Client: The target is the bacterial molybdopterin synthase sulfur carrier subunit: MTRILYFGRVAEKLGTEGALELPAEGLTVREIRRRLADQDEVAADALIRSDVRASVDQVIAGEDALARPDQEIAFFSIFSGG

The starting antibody Fv is: VH: QVQLVQSGAEVKKPGSSVKVSCKASGGLEDGYAISWVRQAPGQGLEWMGWIKPDINIVNYAQKFQGRVIITADESSNTAYMELNSLKSEDTAVYYCAKRRYYDDDDDDDDDDDDKIIWGQGTMVTVSS VL: DIVLTQTPLSLPVSLGDQASISCRSSQSHPNSKGIYYFHWYLQKPGQSPKLLIYKVSNRVSGVPDRFSGSGSGTDFTLKISRVEAEDLGVYFCSQDNLDIQATFGAGTKLELK

This is the structural model for those sequences.
Amino acid sequence: MTRILYFGRVAEKLGTEGALELPAEGLTVREIRRRLADQDEVAADALIRSDVRASVDQVIAGEDALARPDQEIAFFSIFSGG
Amino acid sequence: QVQLVQSGAEVKKPGSSVKVSCKASGGLEDGYAISWVRQAPGQGLEWMGWIKPDINIVNYAQKFQGRVIITADESSNTAYMELNSLKSEDTAVYYCAKRRYYDDDDDDDDDDDDKIIWGQGTMVTVSS
Amino acid sequence: DIVLTQTPLSLPVSLGDQASISCRSSQSHPNSKGIYYFHWYLQKPGQSPKLLIYKVSNRVSGVPDRFSGSGSGTDFTLKISRVEAEDLGVYFCSQDNLDIQATFGAGTKLELK
């Protein structure tokens, strides 16, 4: 199981961490988001939004970016809370 | 008053690296980003990347990916930009800039929160 | 990538003239609240850029009211109602949305005829 980090409004809904099984060759950010959202309706509501972005190894990553299980993967809102 | 104070001018040889610091007197606290921008002599402004220090996430300009490393140290309220494999074309003044972002929809909450503050610039000269 | 196109690149004026500088963005990129992070800077020789107008139309404290900014969508304008000698220099527009890279226009040199 690969650890997925959540920040901001995503974390408010899902907690600070999630988990997903990733193949050794990795998955795209789009596919990771889809699989996390498929876990339940709360995850879908929190992750399937235009303002939720991803990072791979602490660098902003687009939907087609590849993420492997040995990398840090995070989802977060691009805006500060408050 | 928030101010950004950058490290001093540097003279470098081609192939070496430079690391410019940017200290924020108001801190590297939640809800802001630090951008790095450079200006070659007689030319316009060129964005290099930004960091959100509160979550330690960076975004690099495509042109500099692989050569630039942007970091932040919250304990010292300092952001850093390191540019590797220097070439003469990298001779420029390097600026840091700070901006706060809120996704809050309330208007007129505080216009100063969206101000952009620039450092004084750091001249980096790359010559053989 | 967002491209900012400034026009004109050079703007010769006489003191007291009205000046108008245009900046067109290749894409419209407001935040979720409809706010554009679109800014105007003045840079004088040997100095760092100085912010004049932020978020389209807000003057920085100390900037004279002869400066005004406007626009939405992809089209933004800086106007100077009566040009003074201290206003000469290079004007840059900028877009600074953290979702995408920050970009700058190529600059407009405001200079005496």

Consultant: All the structures and binding effects we discuss are computed predictions, not measurements.

Client: Numbering each chain sequentially, what do heavy-chain I55W and I57Y do?

Consultant: They bring a large predicted loss. In the starting design, our first reference, both isoleucines rest on target Phe7 and Phe76, and Ile57 also meets target Ser55, Gln58 and Ile60. Aromatic rings may be too bulky here, but the candidate has no reliable pose to confirm that.

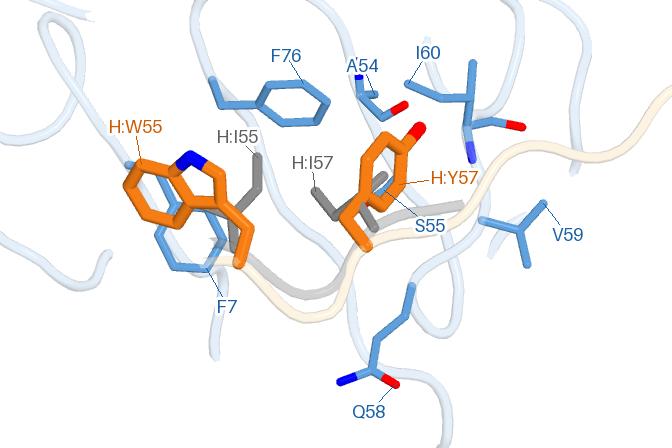
Heavy-chain I55W and I57Y, with old side chains gray, new ones orange, and target residues including Phe7 and Phe76 blue. Each close-up shows one of several predicted models, with close polar atoms joined by dashes; a bond that most other predictions lack is treated as absent in the text.

Client: What about heavy-chain I57L with N59Q?

Consultant: That is predicted to diminish binding sharply. Both original residues lie against target Ile60, and the replacements cannot be placed with confidence. Their chemistry is similar, so I suspect that branching or length matters.

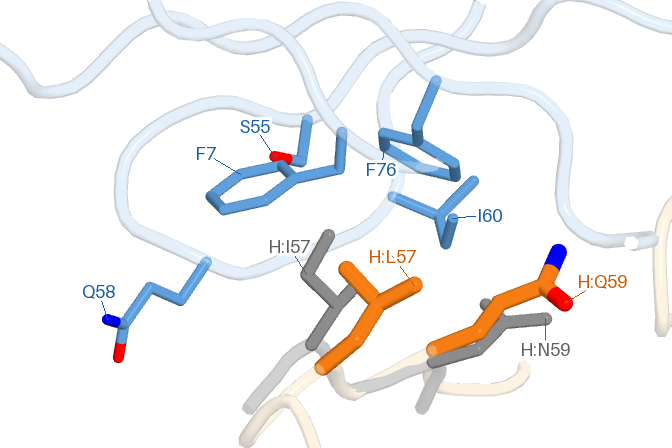
Heavy-chain I57L and N59Q near target Phe7, Ile60 and Phe76.

Client: And heavy-chain G31S with I55K?

Consultant: A large predicted loss. Heavy-chain Gly31 only grazes target Ser80, while Ile55 covers target Phe7 and Phe76. Lysine's charge may suit that greasy patch poorly, though the new contacts are uncertain.

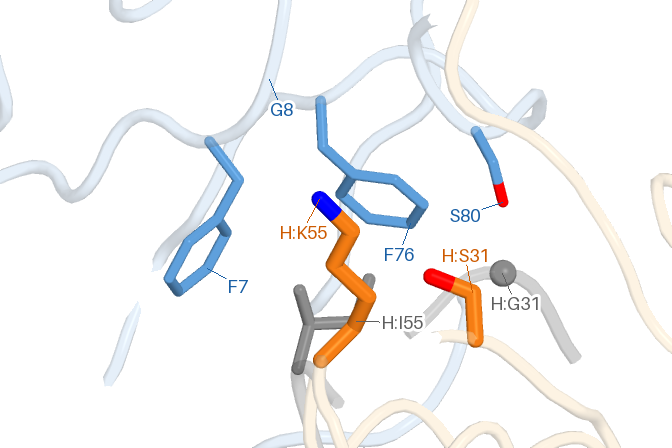
Heavy-chain G31S and I55K with target Phe7, Phe76 and Ser80.

Client: How do heavy-chain V58W and Y102Q fare?

Consultant: Predicted binding falls steeply. Heavy-chain Val58 sits against target Val59 and forms backbone hydrogen bonds with target Gln58 and Ile60, whereas heavy-chain Tyr102 makes only glancing contact. No dependable pose emerges, but tryptophan might disturb that backbone pairing.

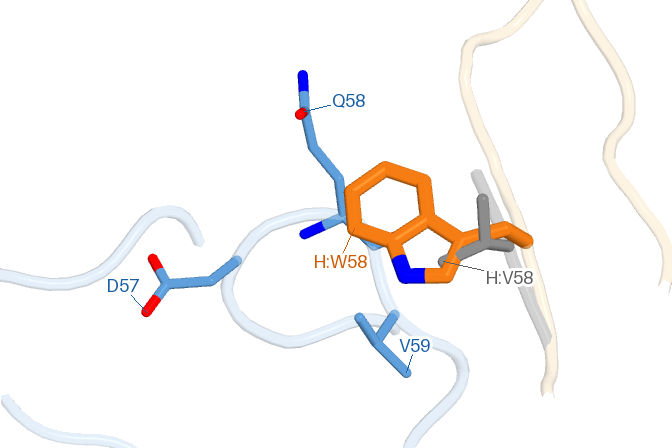
Heavy-chain V58W beside target Asp57, Gln58 and Val59.

Client: What happens with heavy-chain N56Y and V58A?

Consultant: The predicted loss is large. Heavy-chain Asn56 merely brushes target Gln58. Alanine would offer target Val59 less surface than valine does, and favors an extended backbone less, but the candidate's placement is unresolved.

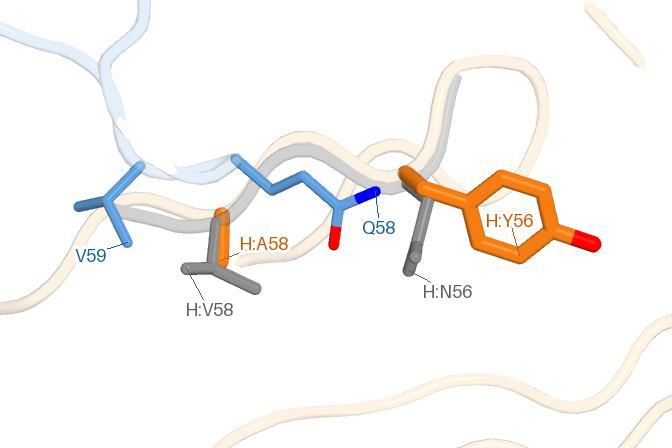
Heavy-chain N56Y and V58A with target Gln58 and Val59.

Client: What about heavy-chain Y102E with light-chain N31D?

Consultant: This is a predicted gain, and becomes the reference. Heavy-chain Glu102 skims target Phe79 and Ser80 much as the tyrosine does, without reaching Gly81. Light-chain Asp31 lightly touches target Phe79, where asparagine has no stable contact. Such faint contacts don't explain the gain.

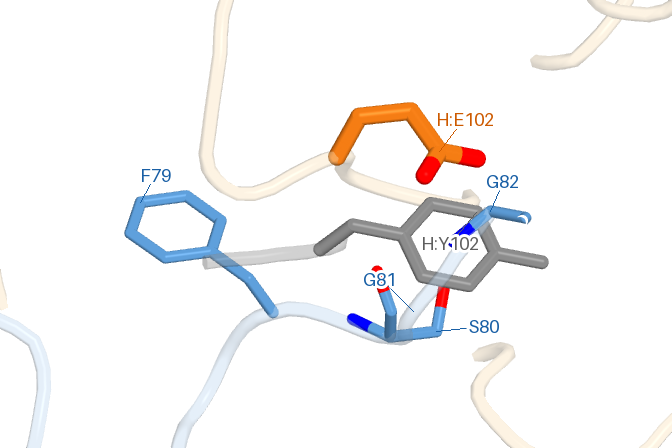
Heavy-chain Y102E near target Phe79, Ser80 and Gly81.

Client: And combining heavy-chain I57Y with V58W?

Consultant: The pair is predicted to diminish binding greatly. The reference uses these positions to pack on target Phe7 and Phe76 and pair with the target backbone. Large rings may crowd both, although no trustworthy pose shows it.

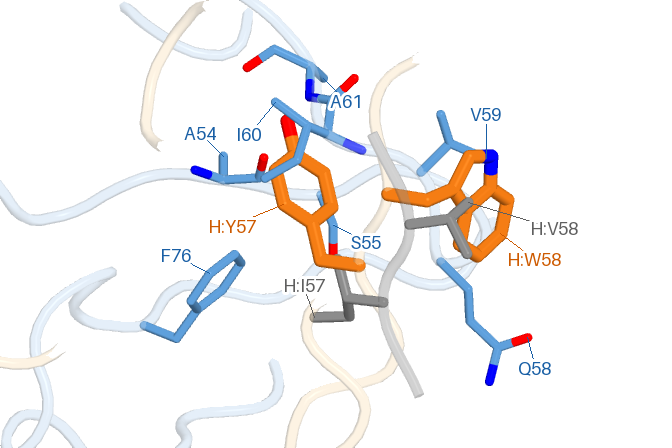
Heavy-chain I57Y and V58W with target Gln58, Val59, Ile60 and Phe76.

Client: How about heavy-chain I57G and E102N?

Consultant: They give a large predicted loss, with no settled pose. Glycine removes the side chain lying between target Phe7, Ile60 and Phe76, while asparagine removes a charge near target Phe79. Lost packing seems the likelier cause, but neither substitution is isolated.

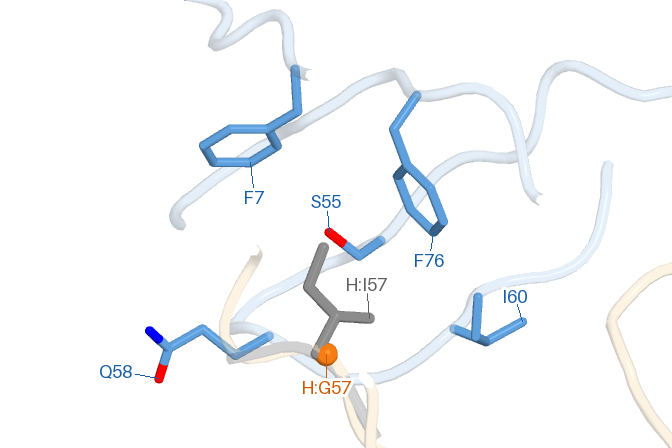
Heavy-chain I57G near target Phe7, Ile60 and Phe76.

Client: What follows from heavy-chain E102D with light-chain D31N?

Consultant: A predicted loss. The shorter heavy-chain Asp102 still grazes target Ser80 but misses Phe79, and the restored light-chain Asn31 also loses touch with that phenylalanine. Reach at the first position or charge at the second could matter.

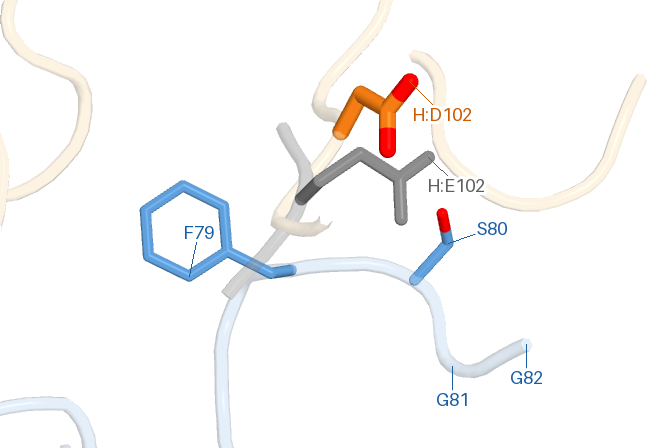
Heavy-chain E102D beside target Phe79 and Ser80.

Client: And heavy-chain D103E with light-chain I100P?

Consultant: They are predicted to boost binding, and both enter the reference. Heavy-chain Glu103 keeps aspartate's salt bridge to target Arg9 and its packing on Phe79, while heavy-chain Glu102 gains a hydrogen bond to target Ser80. Light-chain position 100 has no persistent contact either way. The longer acid may let its loop settle better, though proline could contribute indirectly.

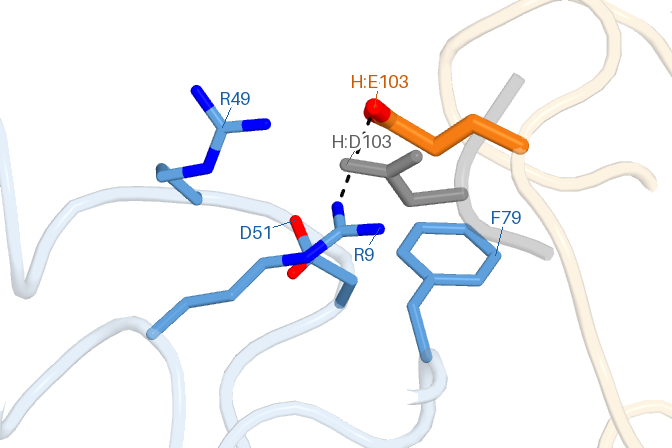
Heavy-chain D103E with target Arg9 and Phe79.

Client: What do heavy-chain E102Y and E103H do?

Consultant: They cause a large predicted loss. The tyrosine packs against target Phe79 and Ser80 in place of the hydrogen bond, and the histidine only brushes target Arg9. The binder shifts, losing heavy-chain Tyr101's backbone bond to target Ser80 and heavy-chain Ile55's contact with target Phe76. Losing the salt bridge plausibly unseats the loop.

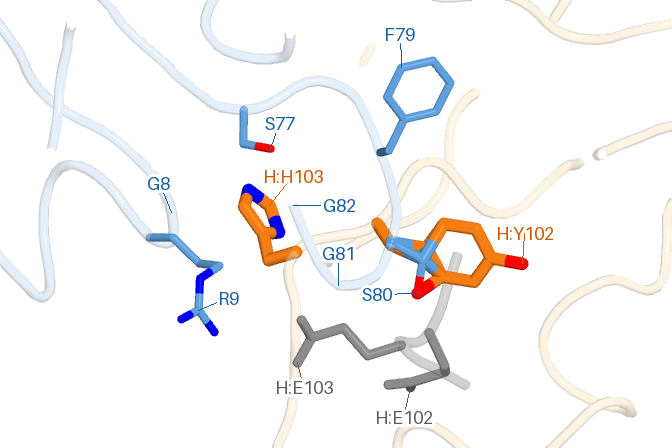
Heavy-chain E102Y and E103H near target Arg9, Phe79 and Ser80.

Client: How about heavy-chain N56I with V58N?

Consultant: Binding is predicted to diminish substantially, and the new arrangement is unclear. Heavy-chain Asn56 has little contact to lose. Replacing heavy-chain Val58 puts a polar group by target Val59, which may weaken the packing beside the paired backbones.

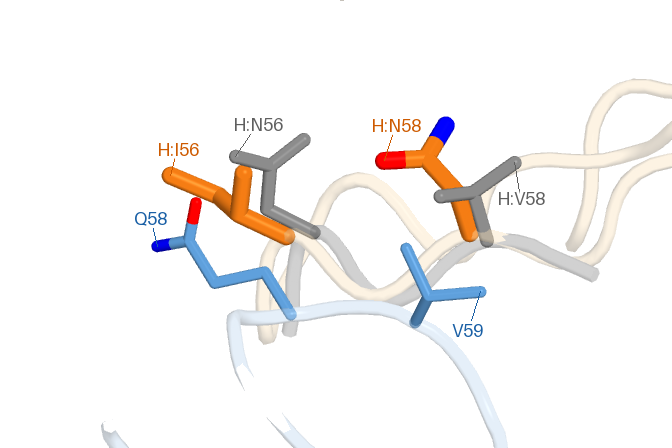
Heavy-chain N56I and V58N beside target Gln58 and Val59.

Client: And heavy-chain I57K with Y101S?

Consultant: Another large predicted loss, without a credible pose. Lysine would bring charge into isoleucine's largely hydrophobic site. Serine could in principle keep heavy-chain Tyr101's backbone bond to target Ser80, but offers less surface to target Phe79.

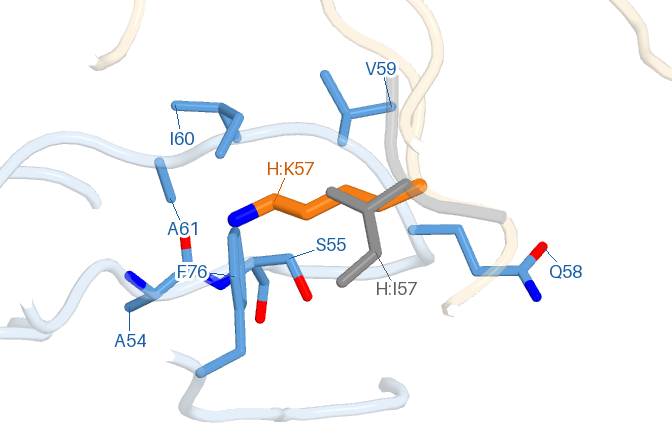
Heavy-chain I57K near target Gln58, Ile60 and Phe76.

Client: What about heavy-chain I57L with light-chain S32L?

Consultant: Predicted binding drops far below the reference, and the geometry is uncertain. Leucine cannot reproduce light-chain Ser32's side-chain hydrogen bond to target Ser50. Both candidates containing heavy-chain I57L lose heavily, suggesting that isoleucine's shape matters, though each has a second substitution.

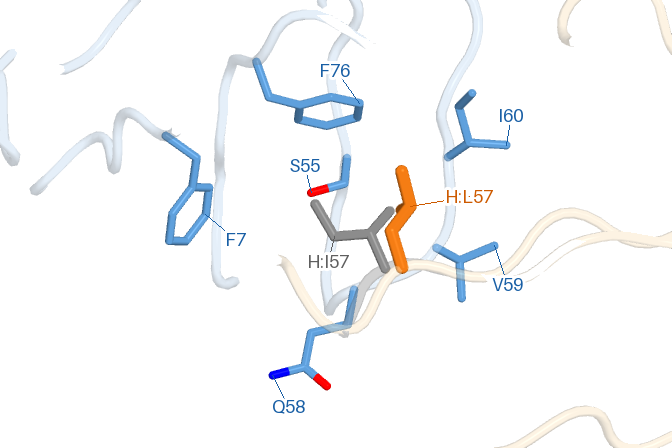
Heavy-chain I57L with target Phe7, Ile60 and Phe76.

Client: How do heavy-chain R100Y and light-chain P100L fare?

Consultant: They yield a predicted gain and form the new reference. Heavy-chain Tyr100 extends arginine's packing on target Ser80 to Gly81. Light-chain Leu100, unlike proline, reaches target Ile78, which light-chain Leu98 releases. Heavy-chain Lys52 also settles on that isoleucine, and light-chain Asp99 on target Ile60. The added packing apparently outweighs heavy-chain Glu102's lost hydrogen bond to target Ser80.

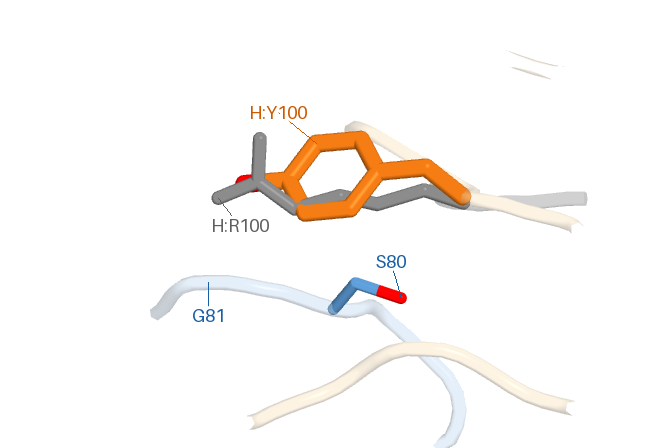
Heavy-chain R100Y beside target Ser80 and Gly81.

Client: And heavy-chain Y101P with light-chain L98I?

Consultant: The result is a large predicted loss. Heavy-chain Tyr101 hydrogen-bonds through its backbone to target Ser80, whereas proline, which lacks an amide hydrogen, makes no lasting contact. Light-chain Ile98 lies against target Arg53 without leucine's backbone bond. The pose moves, and new bonds to target Ser80 and Gly82 seem not to compensate.

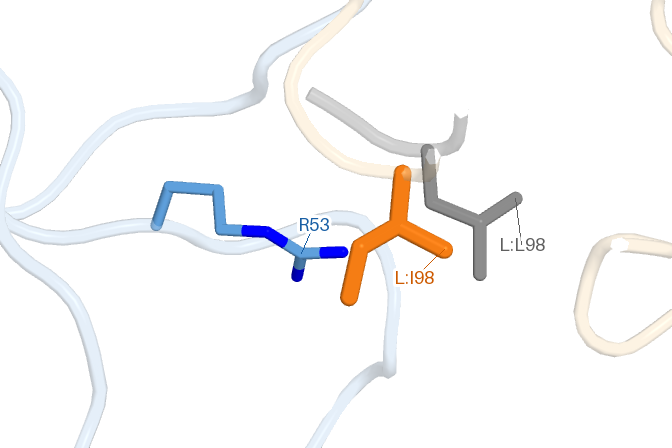
Light-chain L98I beside target Arg53.

Client: What happens with heavy-chain I57Q and light-chain S32N?

Consultant: They are predicted to diminish binding severely. Light-chain Ser32 now only skims target Ser50, so I suspect the polar glutamine replacing isoleucine against target Phe7 and Phe76. The pose is too uncertain to check.

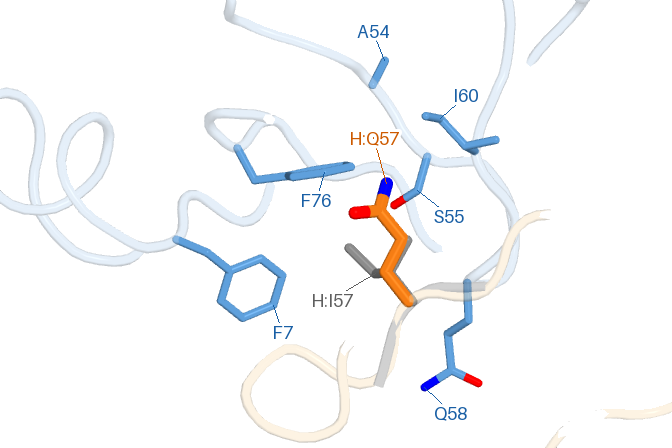
Heavy-chain I57Q near target Phe7, Gln58 and Phe76.

Client: How about heavy-chain I55W with E103M?

Consultant: That is a predicted loss. Tryptophan keeps the contacts with target Phe7 and Phe76 and adds Gly8, so its bulk can be accommodated in a shifted pose. Methionine loses the salt bridge to target Arg9 and the packing on Phe79, which may be the greater cost.

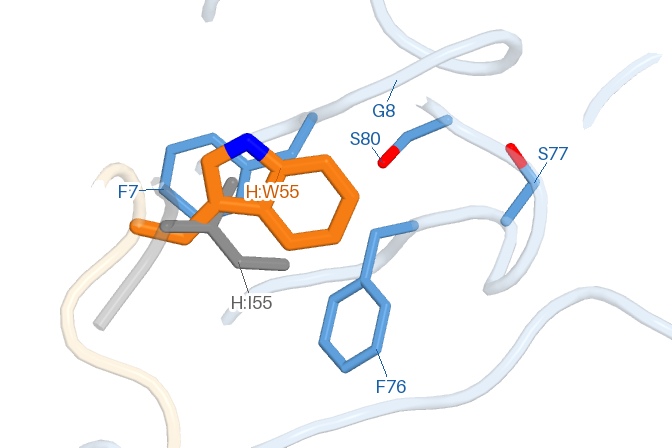
Heavy-chain I55W with target Phe7, Gly8 and Phe76.

Client: Which design is best overall?

Consultant: The one carrying heavy-chain R100Y, Y102E and D103E with light-chain N31D and I100L, a large predicted gain over the start, with a confidently modelled interface: VH: QVQLVQSGAEVKKPGSSVKVSCKASGGLEDGYAISWVRQAPGQGLEWMGWIKPDINIVNYAQKFQGRVIITADESSNTAYMELNSLKSEDTAVYYCAKRYYEEDDDDDDDDDDDKIIWGQGTMVTVSS VL: DIVLTQTPLSLPVSLGDQASISCRSSQSHPDSKGIYYFHWYLQKPGQSPKLLIYKVSNRVSGVPDRFSGSGSGTDFTLKISRVEAEDLGVYFCSQDNLDLQATFGAGTKLELK

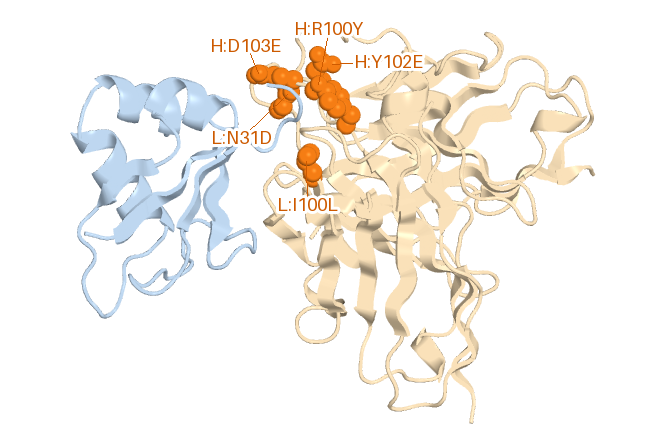
The final complex, with the target pale blue, the binder pale orange and side chains that differ from the start as orange spheres.

Client: What does this target want from a binder?

Consultant: The predictions favor branched hydrophobic residues in the heavy chain's second binding loop: Ile55 and Ile57 against target Phe7 and Phe76, and Val58 pairing with the backbone of target Gln58 and Ile60. In its third loop, they favor Tyr100 against target Ser80 and Gly81, a backbone at 101 free to bond with target Ser80, and glutamates at 102 and 103, the latter bridging to target Arg9. Light-chain Asp99 supplies an acid for target Arg53, and light-chain Leu100 a hydrophobic partner for target Ile78.

They disfavor replacing heavy-chain Ile57 or Val58, and placing lysine at heavy-chain 55, proline at 101 or a nonacidic residue at 103. Because the substitutions come in pairs, each single-position preference remains an inference.